Researcher: The target is probable small nuclear ribonucleoprotein G from Arabidopsis thaliana.

Target sequence: MSRSGQPPDLKKYMDKKLQIKLNANRMVTGTLRGFDQFMNLVVDNTVEVNGNDKTDIGMVVIRGNSIVTVEALEPVGRSS

Starting binder: PDKELEKELEKLLEEYVEKFEDKGGFTIPPVPEPIYEYFSKSERKRAEFIIFFLKMVRAVEKAKNKEELRKELKELKKEFLKALEN

Here is the predicted structure of the unmutated complex.
């Protein structure tokens, strides 16, 4: 149906490694394990990049209100 | 339910309650490693935990004070533990 401001279809990103840009130019990478309708994401094998510091933080929730962009680091096939 | 797991869950719930006023700790809430390891071994249990985890975050976002949050989180914990048994 339309692209009228709905969040991206996160189902196609399930179990894919993602790069997630957060507020204040913070960035994390990790594997998507779950999400809700508010774009709160459960991410596993998460690495937080803060300047030159990379920190393994395991499994975390990324609050939807902190997300600027979500990009797949693996090919996201057609939803077929 | 595993008594060790329930102890770790209580610690997690209390951490969320304590961080409620400090909001900064809820930008990227981590799962404590004992809990992570417990659920990483079974896809079913991990799926149940992920649902529970998201509900906890929502409870923090909706709660008006620590007392309401603690009550809601205890209810979520009970529902989660029950789901693991079934």
């Amino acid at each position: 149906m339309s692209r009228s401001g709905q969040p991206p279809d996160l189902k196609k990103y399930m179990d894919k490694k993602l790069q997630i840009k957060l507020n204040a130019n913070r960035m994390v990478t990790g594997t998507l394990r779950g999400f809700d309708q508010f774009m709160n994401l459960v991410v596993d094998n998460t690495v937080e990049v803060n300047g030159n510091d990379k920190t393994d933080i395991g499994m975390v929730v990324i609050r939807g209100n902190s997300i600027v962009t979500v990009e797949a680091l693996e090919p996201v096939g057609r939803s077929s | 339910p595993d008594k060790e797991l329930e102890k770790e869950l209580e610690k997690l719930l209390e951490e969320y309650v304590e961080k409620f006023e400090d909001k900064g700790g809820f930008t990227i809430p981590p799962v404590p490693e004992p809990i992570y390891e417990y659920f990483s071994k079974s896809e079913r249990k991990r799926a149940e935990f992920i649902i529970f985890f998201l509900k906890m975050v929502r409870a923090v976002e909706k709660a008006k004070n620590k007392e309401e949050l603690r009550k809601e989180l205890k209810e979520l914990k009970k529902e989660f533990l029950k789901a693991l048994e079934n």

Modeller: Every structure and binding outcome here is a prediction, and nothing has been measured.

Researcher: The first trial puts Phe49→Ile + Leu54→Lys into the binder. Is it predicted to bind worse?

Modeller: Yes, far worse, with no reliable bound structure. In the starting design, our baseline, Phe49 rests on the target's Met59, and Leu54 on its Phe35, Asn40 and Val42. Lysine may put a charge where it cannot stay hydrated, though the smaller residue at 49 could also contribute.

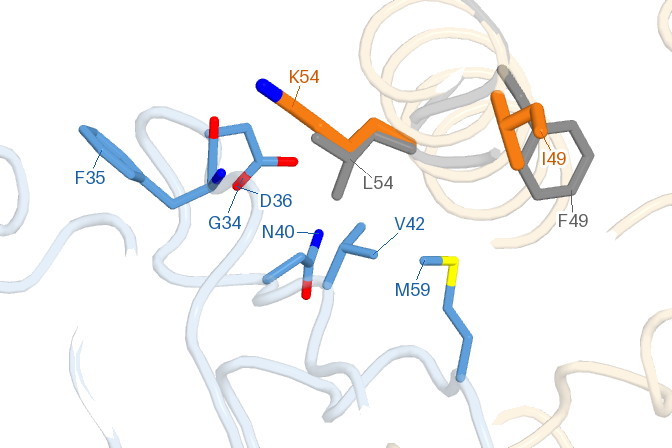
Leu54→Lys and Phe49→Ile overlaid on the earlier pose, with old side chains gray, new ones orange and target residues, including Phe35, Val42 and Met59, blue. Throughout, dashed lines are the polar contacts of just the one model drawn; only those that persist from model to model count as bonds in the text.

Researcher: Does Pro30→Ser + Arg58→Pro make a better binder than the baseline?

Modeller: No, they are predicted to be on par, so the baseline stays. Pro30 lies against the target's Val60, which serine only grazes. Proline at 58 meets the target's Phe38, as arginine does, suggesting that this contact needs no positive charge.

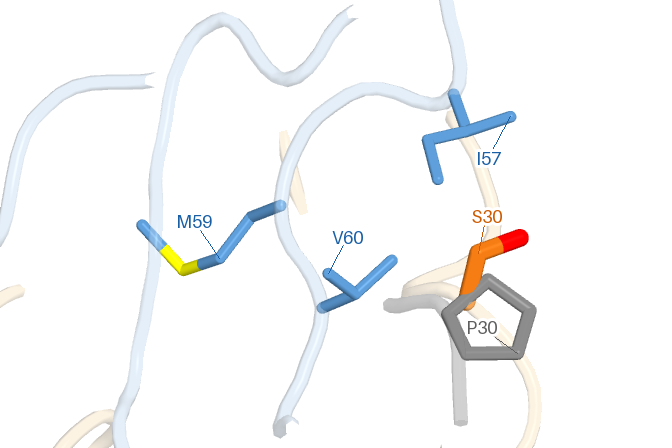
Pro30→Ser beside target Ile57, Met59 and Val60.

Researcher: With Leu54→Phe + Glu61→Asp, does the binder hold on as well as before?

Modeller: No, its modelled hold is weaker. Phenylalanine keeps leucine's partners and also reaches the target's Gly34, Asp36 and Leu41, while aspartate preserves the salt bridge to target Arg63 but packs less against it. Either the ring fits awkwardly or the shorter acid costs something; touching more residues is no guarantee of improvement.

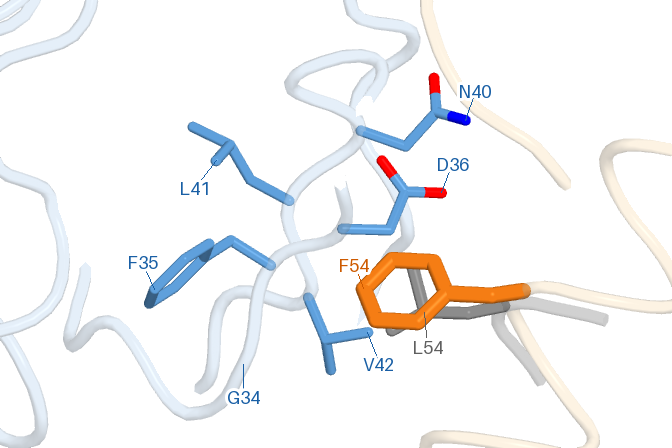
Leu54→Phe among target Phe35, Asp36, Asn40 and Val42.

Researcher: Is Leu13→Val + Phe53→Leu expected to weaken binding?

Modeller: No, predicted binding improves, and this becomes the baseline. Position 13, in the first helix, has no lasting target contact either way. Leu53, in the third helix, keeps phenylalanine's contacts with target Val42 and Val61 but gives up Val60. The binder's Pro30 now reaches target Ile57, and its Val57 reaches Asn40. A smaller side chain may let the helix settle better, but neither replacement is tested alone.

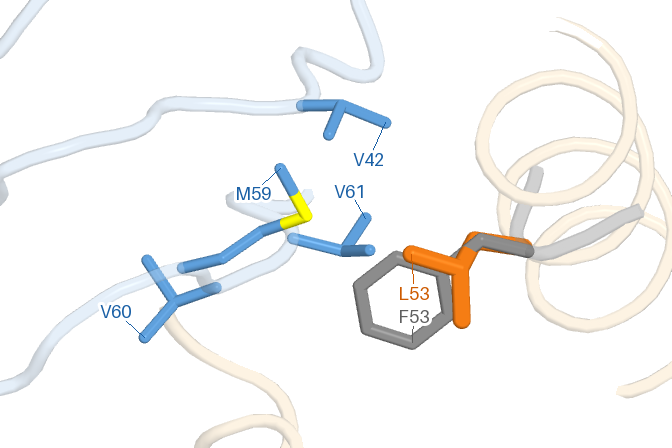
Phe53→Leu near target Val42, Val60 and Val61.

Researcher: Does Gly25→Asn + Arg58→Trp improve on that?

Modeller: No, it is a poorer binder in the prediction. The backbone of Gly25, in a binder loop, hydrogen-bonds to target Ser66, whereas asparagine merely brushes Arg63. The binder's Ile28 also loses its backbone bond to target Val61. Tryptophan still meets target Phe38, so I suspect the loop needs glycine's flexibility, without ruling out the bulky ring.

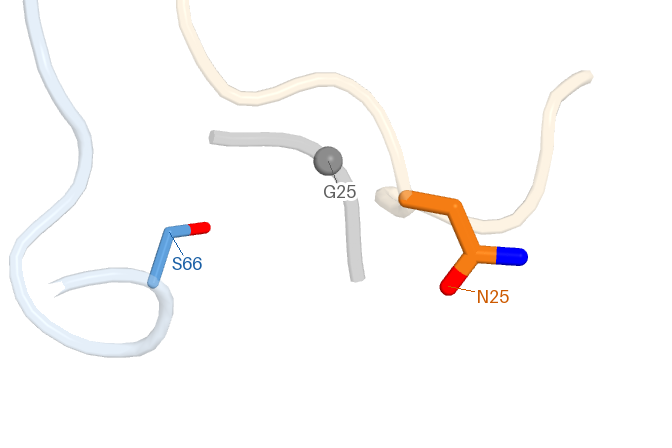
Gly25→Asn near target Ser66.

Researcher: Does the grip survive Gly24→Ala + Leu54→Tyr?

Modeller: No, it is predicted to be far weaker, and no dependable pose emerges. The binder's Gly24 hardly contacts the target, though alanine could restrict its loop. Tyrosine brings bulk and a hydroxyl to the patch around target Phe35 and Val42, which may not accommodate them.

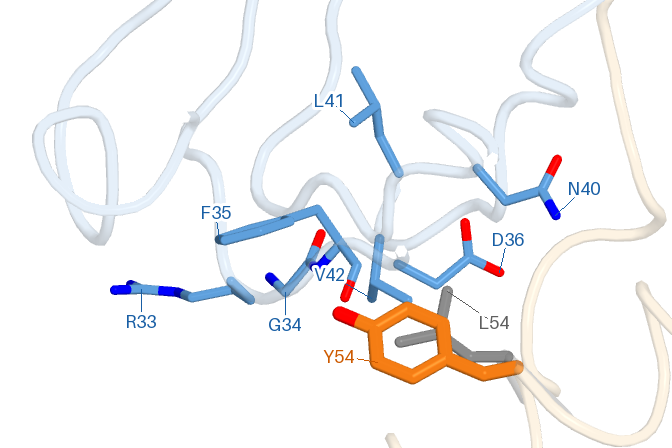
Leu54→Tyr with target Phe35, Asn40 and Val42.

Researcher: Will Ile50→Met + Leu54→Ile bind worse?

Modeller: Yes, far worse by prediction, with the placement uncertain. The binder's Ile50 sits against target Arg33 and Val42, next to Leu54's patch. Both replacements remain hydrophobic, so shape may matter: isoleucine branches closer to the backbone than leucine, and methionine is longer and more flexible than isoleucine.

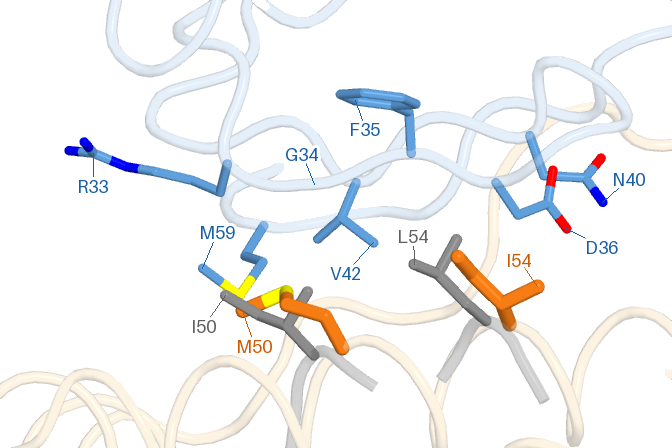
Leu54→Ile and Ile50→Met facing target Arg33, Phe35 and Val42.

Researcher: Is Leu53→Lys + Val57→Gln a step up from the baseline?

Modeller: No, it is expected to bind far more poorly and has no trustworthy pose. In the baseline, Leu53 covers target Val42 and Val61, and Val57 covers Asn40 and Val61. Charged or polar groups would probably give up water there without finding good partners.

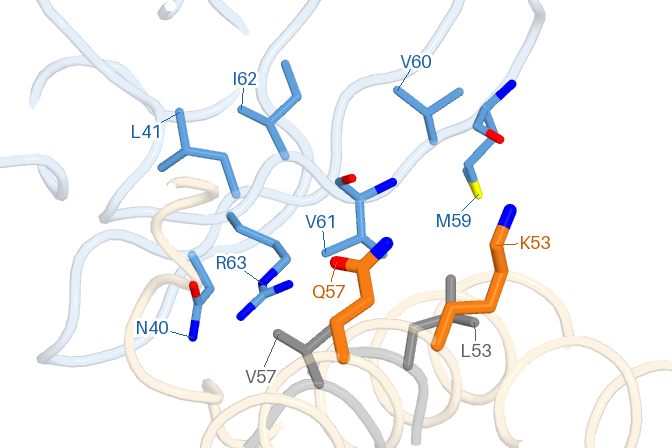
Val57→Gln and Leu53→Lys overlaid on the earlier pose, near target Asn40, Val61 and Arg63.

Researcher: Does Leu54→Val + Val57→Glu hold on as well?

Modeller: No, the computed hold is much weaker, with no convincing complex. Valine may be too short to span target Phe35 and Val42 as leucine does, and glutamate brings a charge beside the target's nonpolar Val61. Either could be enough.

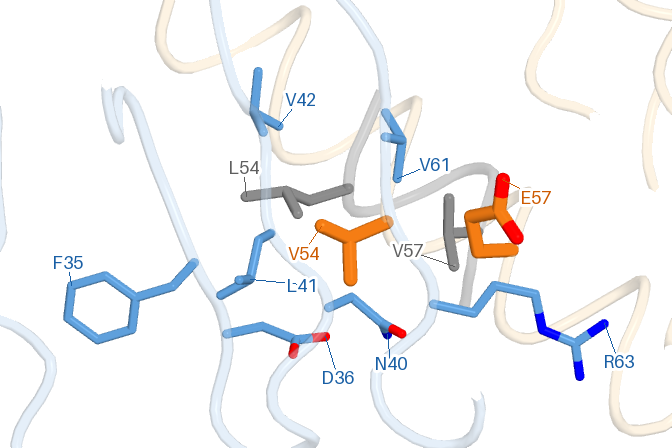
Leu54→Val and Val57→Glu near target Phe35, Val42 and Val61.

Researcher: Should we expect worse binding from Leu54→Lys + Glu61→Asp?

Modeller: Yes, far worse, and the model cannot place the binder reliably. The baseline's Glu61 hydrogen-bonds to target Asn40 and forms a salt bridge with Arg63. Aspartate has managed that bridge before, while lysine at 54 now fails alongside a different replacement, making it the likelier cause.

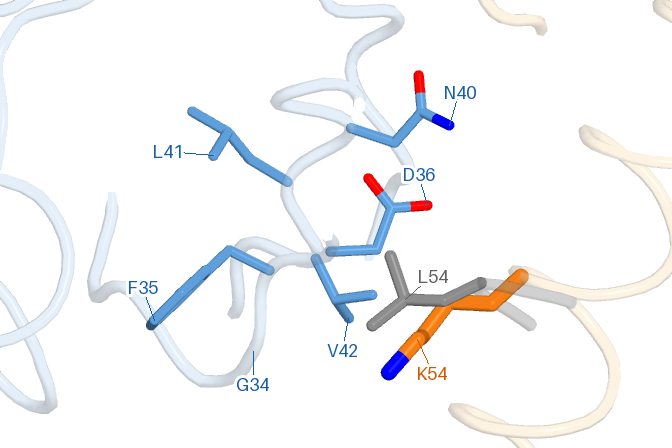
Leu54→Lys beside target Phe35, Asn40 and Val42.

Researcher: Would Arg46→Asn + Val57→Gln be the better binder?

Modeller: No, it is predicted to be far poorer, without a credible pose. The binder's Arg46 lies near the like-charged target Arg33 but also forms a salt bridge with Asp44, so asparagine removes an attraction along with a repulsion. Glutamine at 57 again accompanies a failure, hinting that polarity is unwelcome beside target Val61.

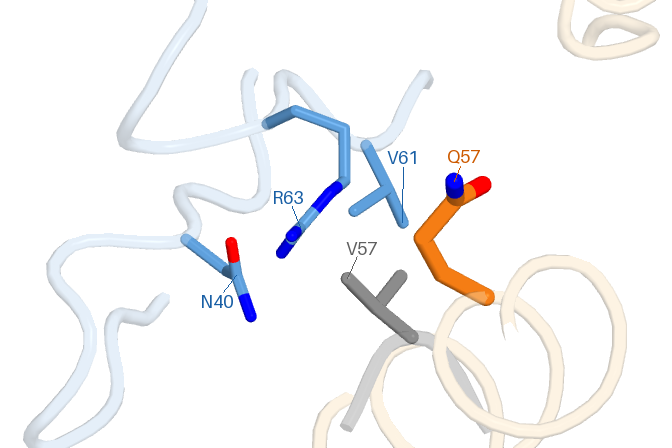
Val57→Gln near target Asn40, Val61 and Arg63.

Researcher: Is the hold maintained with Phe49→Met + Arg58→Ala?

Modeller: Yes, it is modelled as about equal, and the baseline stays. Methionine takes over phenylalanine's contact with target Met59, so a ring seems unnecessary. Alanine scarcely reaches target Phe38, suggesting that arginine's contact there contributes little.

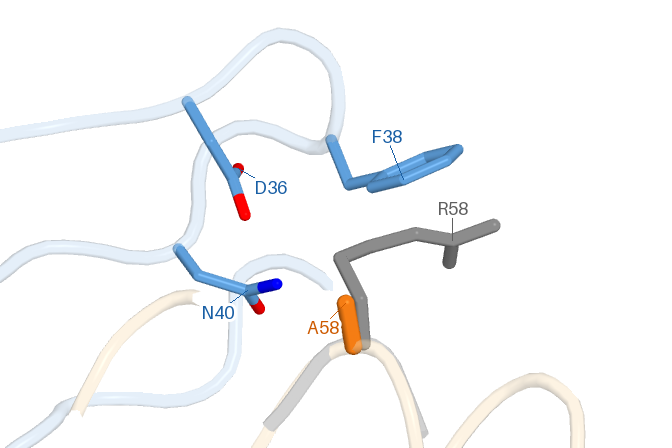
Arg58→Ala near target Asp36, Phe38 and Asn40.

Researcher: Does Phe26→Ala + Glu61→Asp bind worse?

Modeller: No, about equally in the prediction, so neither is kept. The binder's Phe26 lies against target Leu22 and Arg26. Alanine retains Leu22 and the backbone bond to target Arg63, although the loop's bonds to Ser66 disappear. Asp61 keeps the salt bridge with Arg63. Its tolerance here points to position 54 in the earlier losses involving it.

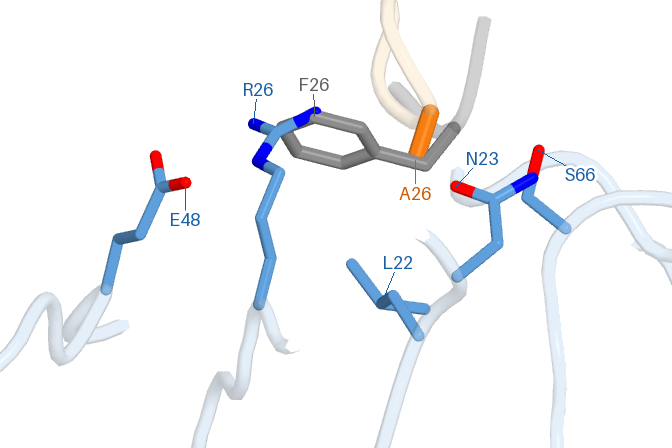
Phe26→Ala near target Leu22, Arg26 and Ser66.

Researcher: Does Val57→Ala + Arg58→Asn beat the baseline?

Modeller: No, they are computed to be level, and the baseline stands. Alanine keeps target Asn40 but loses Val61. Asparagine still meets target Phe38, now joined by the binder's Glu61 and Lys62, which may compensate. Shrinking position 57 appears easier to tolerate than making it polar.

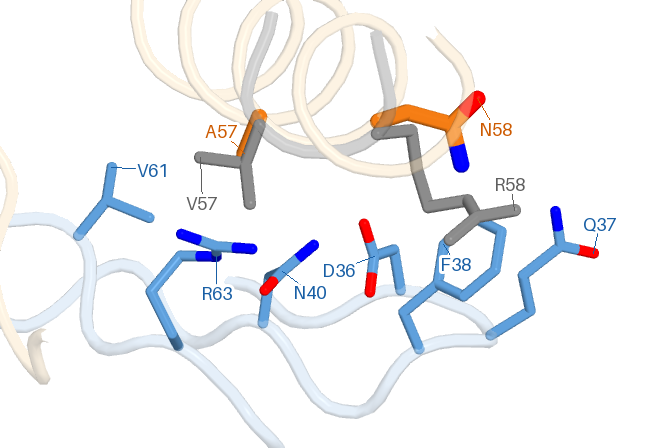
Arg58→Asn and Val57→Ala near target Phe38, Asn40 and Val61.

Researcher: Does Phe26→Thr + Val57→Ile keep as firm a hold?

Modeller: Yes, the predicted hold is much the same, so nothing carries forward. Threonine trades the ring's packing for a hydrogen bond to target Arg26 and keeps the backbone bond to Arg63. Isoleucine adds target Arg63 to valine's contacts, while the binder's Ile28 loses it. These exchanges may cancel out.

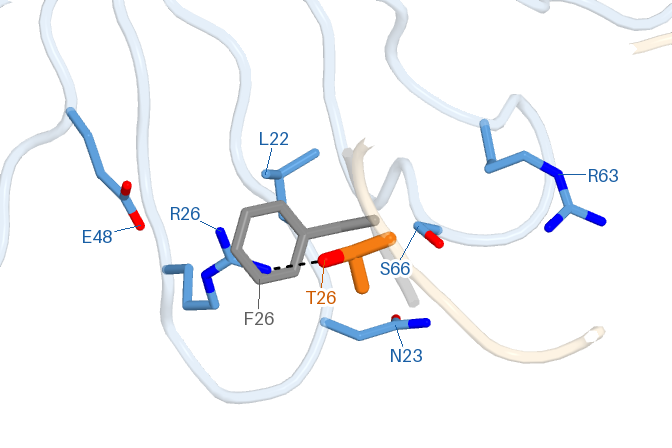
Phe26→Thr near target Leu22, Arg26, Arg63 and Ser66.

Researcher: Is Pro29→Ile + Val57→Leu going to bind worse?

Modeller: No, it is predicted to bind far better and becomes the baseline. Pro29, in the binder's strand, has no stable target contact. Unlike proline, isoleucine has a backbone NH to donate, and Ile29 forms a backbone hydrogen bond with target Val61, replacing the one from Ile28. The binder's Thr27 gains target Leu22, while its Gly25 releases Ser66, so the strand seems to realign.

Leu57 touches target Asn40, Val61 and Arg63. Isoleucine reaches the same residues without an overall gain, which makes the strand an appealing explanation, but the two replacements are never separated.

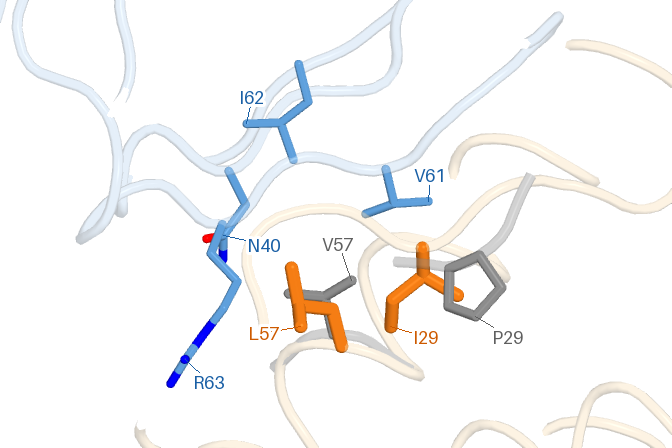
Val57→Leu and Pro29→Ile near target Asn40, Val61 and Arg63.

Researcher: Does Phe26→Val + Val31→Leu give a better binder?

Modeller: No, a far poorer one is predicted. In this baseline, Phe26 lies against target Arg63 and hydrogen-bonds to it through the backbone. Valine instead meets target Leu22 and Arg26, and the binder's Thr27 shifts from Leu22 and Ser66 to Arg63. Leu31 keeps valine's packing and backbone bond with target Met59. Alanine and threonine are tolerated at 26 on the previous baseline, so the realigned loop may depend more on the ring, though Leu31 could share the blame.

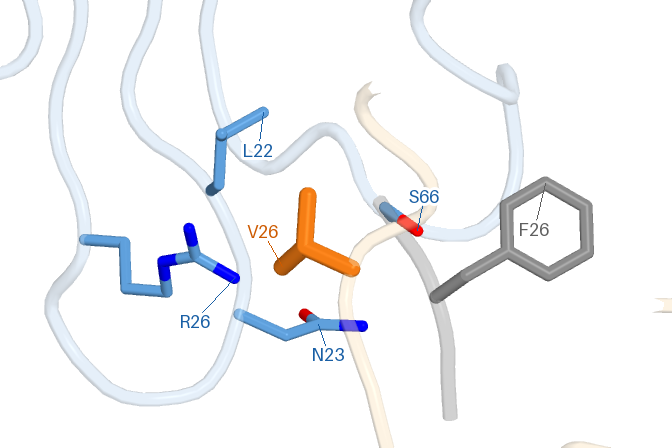
Phe26→Val, with the old binder overlaid on the new pose, near target Leu22, Arg26 and Ser66.

Researcher: Which design comes out best overall?

Modeller: The one carrying Leu13→Val + Phe53→Leu + Pro29→Ile + Val57→Leu. It is predicted to bind far better than the start, with a confidently modelled interface.

Final binder: PDKELEKELEKLVEEYVEKFEDKGGFTIIPVPEPIYEYFSKSERKRAEFIIFLLKMLRAVEKAKNKEELRKELKELKKEFLKALEN

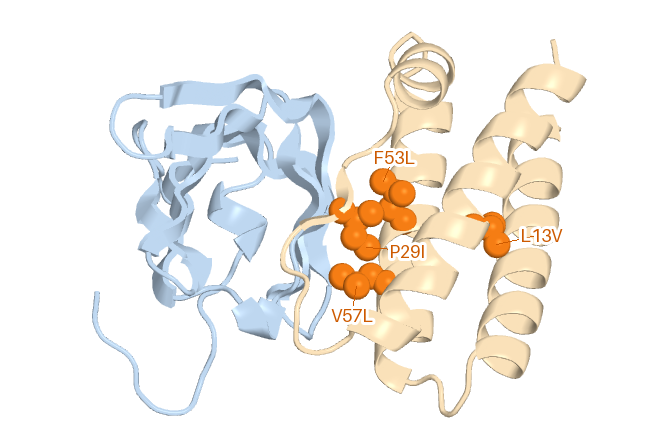
The final complex, with the target pale blue, the binder pale orange and side chains that differ from the start as orange spheres.

Researcher: What does this target want from a binder?

Modeller: The predictions favor backbone pairing backed by a hydrophobic helix face. Binder residues 27, 29 and 31 pair with target Arg63, Val61 and Met59, so position 29 appears to prefer a residue with a free NH. The best design keeps Gly24, Gly25 and Phe26 in the preceding loop, Ile28 against target Leu22 and Val60, and Tyr36 hydrogen-bonded to target Asp44.

On the helix, they favor Ile50 and leucines at 53, 54 and 57, covering target Phe35, Asn40, Val42 and Val61. Position 49 accepts phenylalanine or methionine against target Met59, position 61 accepts either acid opposite target Arg63, and position 58 is fairly permissive.

They disfavor charged or polar side chains at 53, 54 and 57, and every variant replacing Leu54 fares worse, even with another hydrophobic residue. Because all replacements come in pairs, these preferences remain inferences.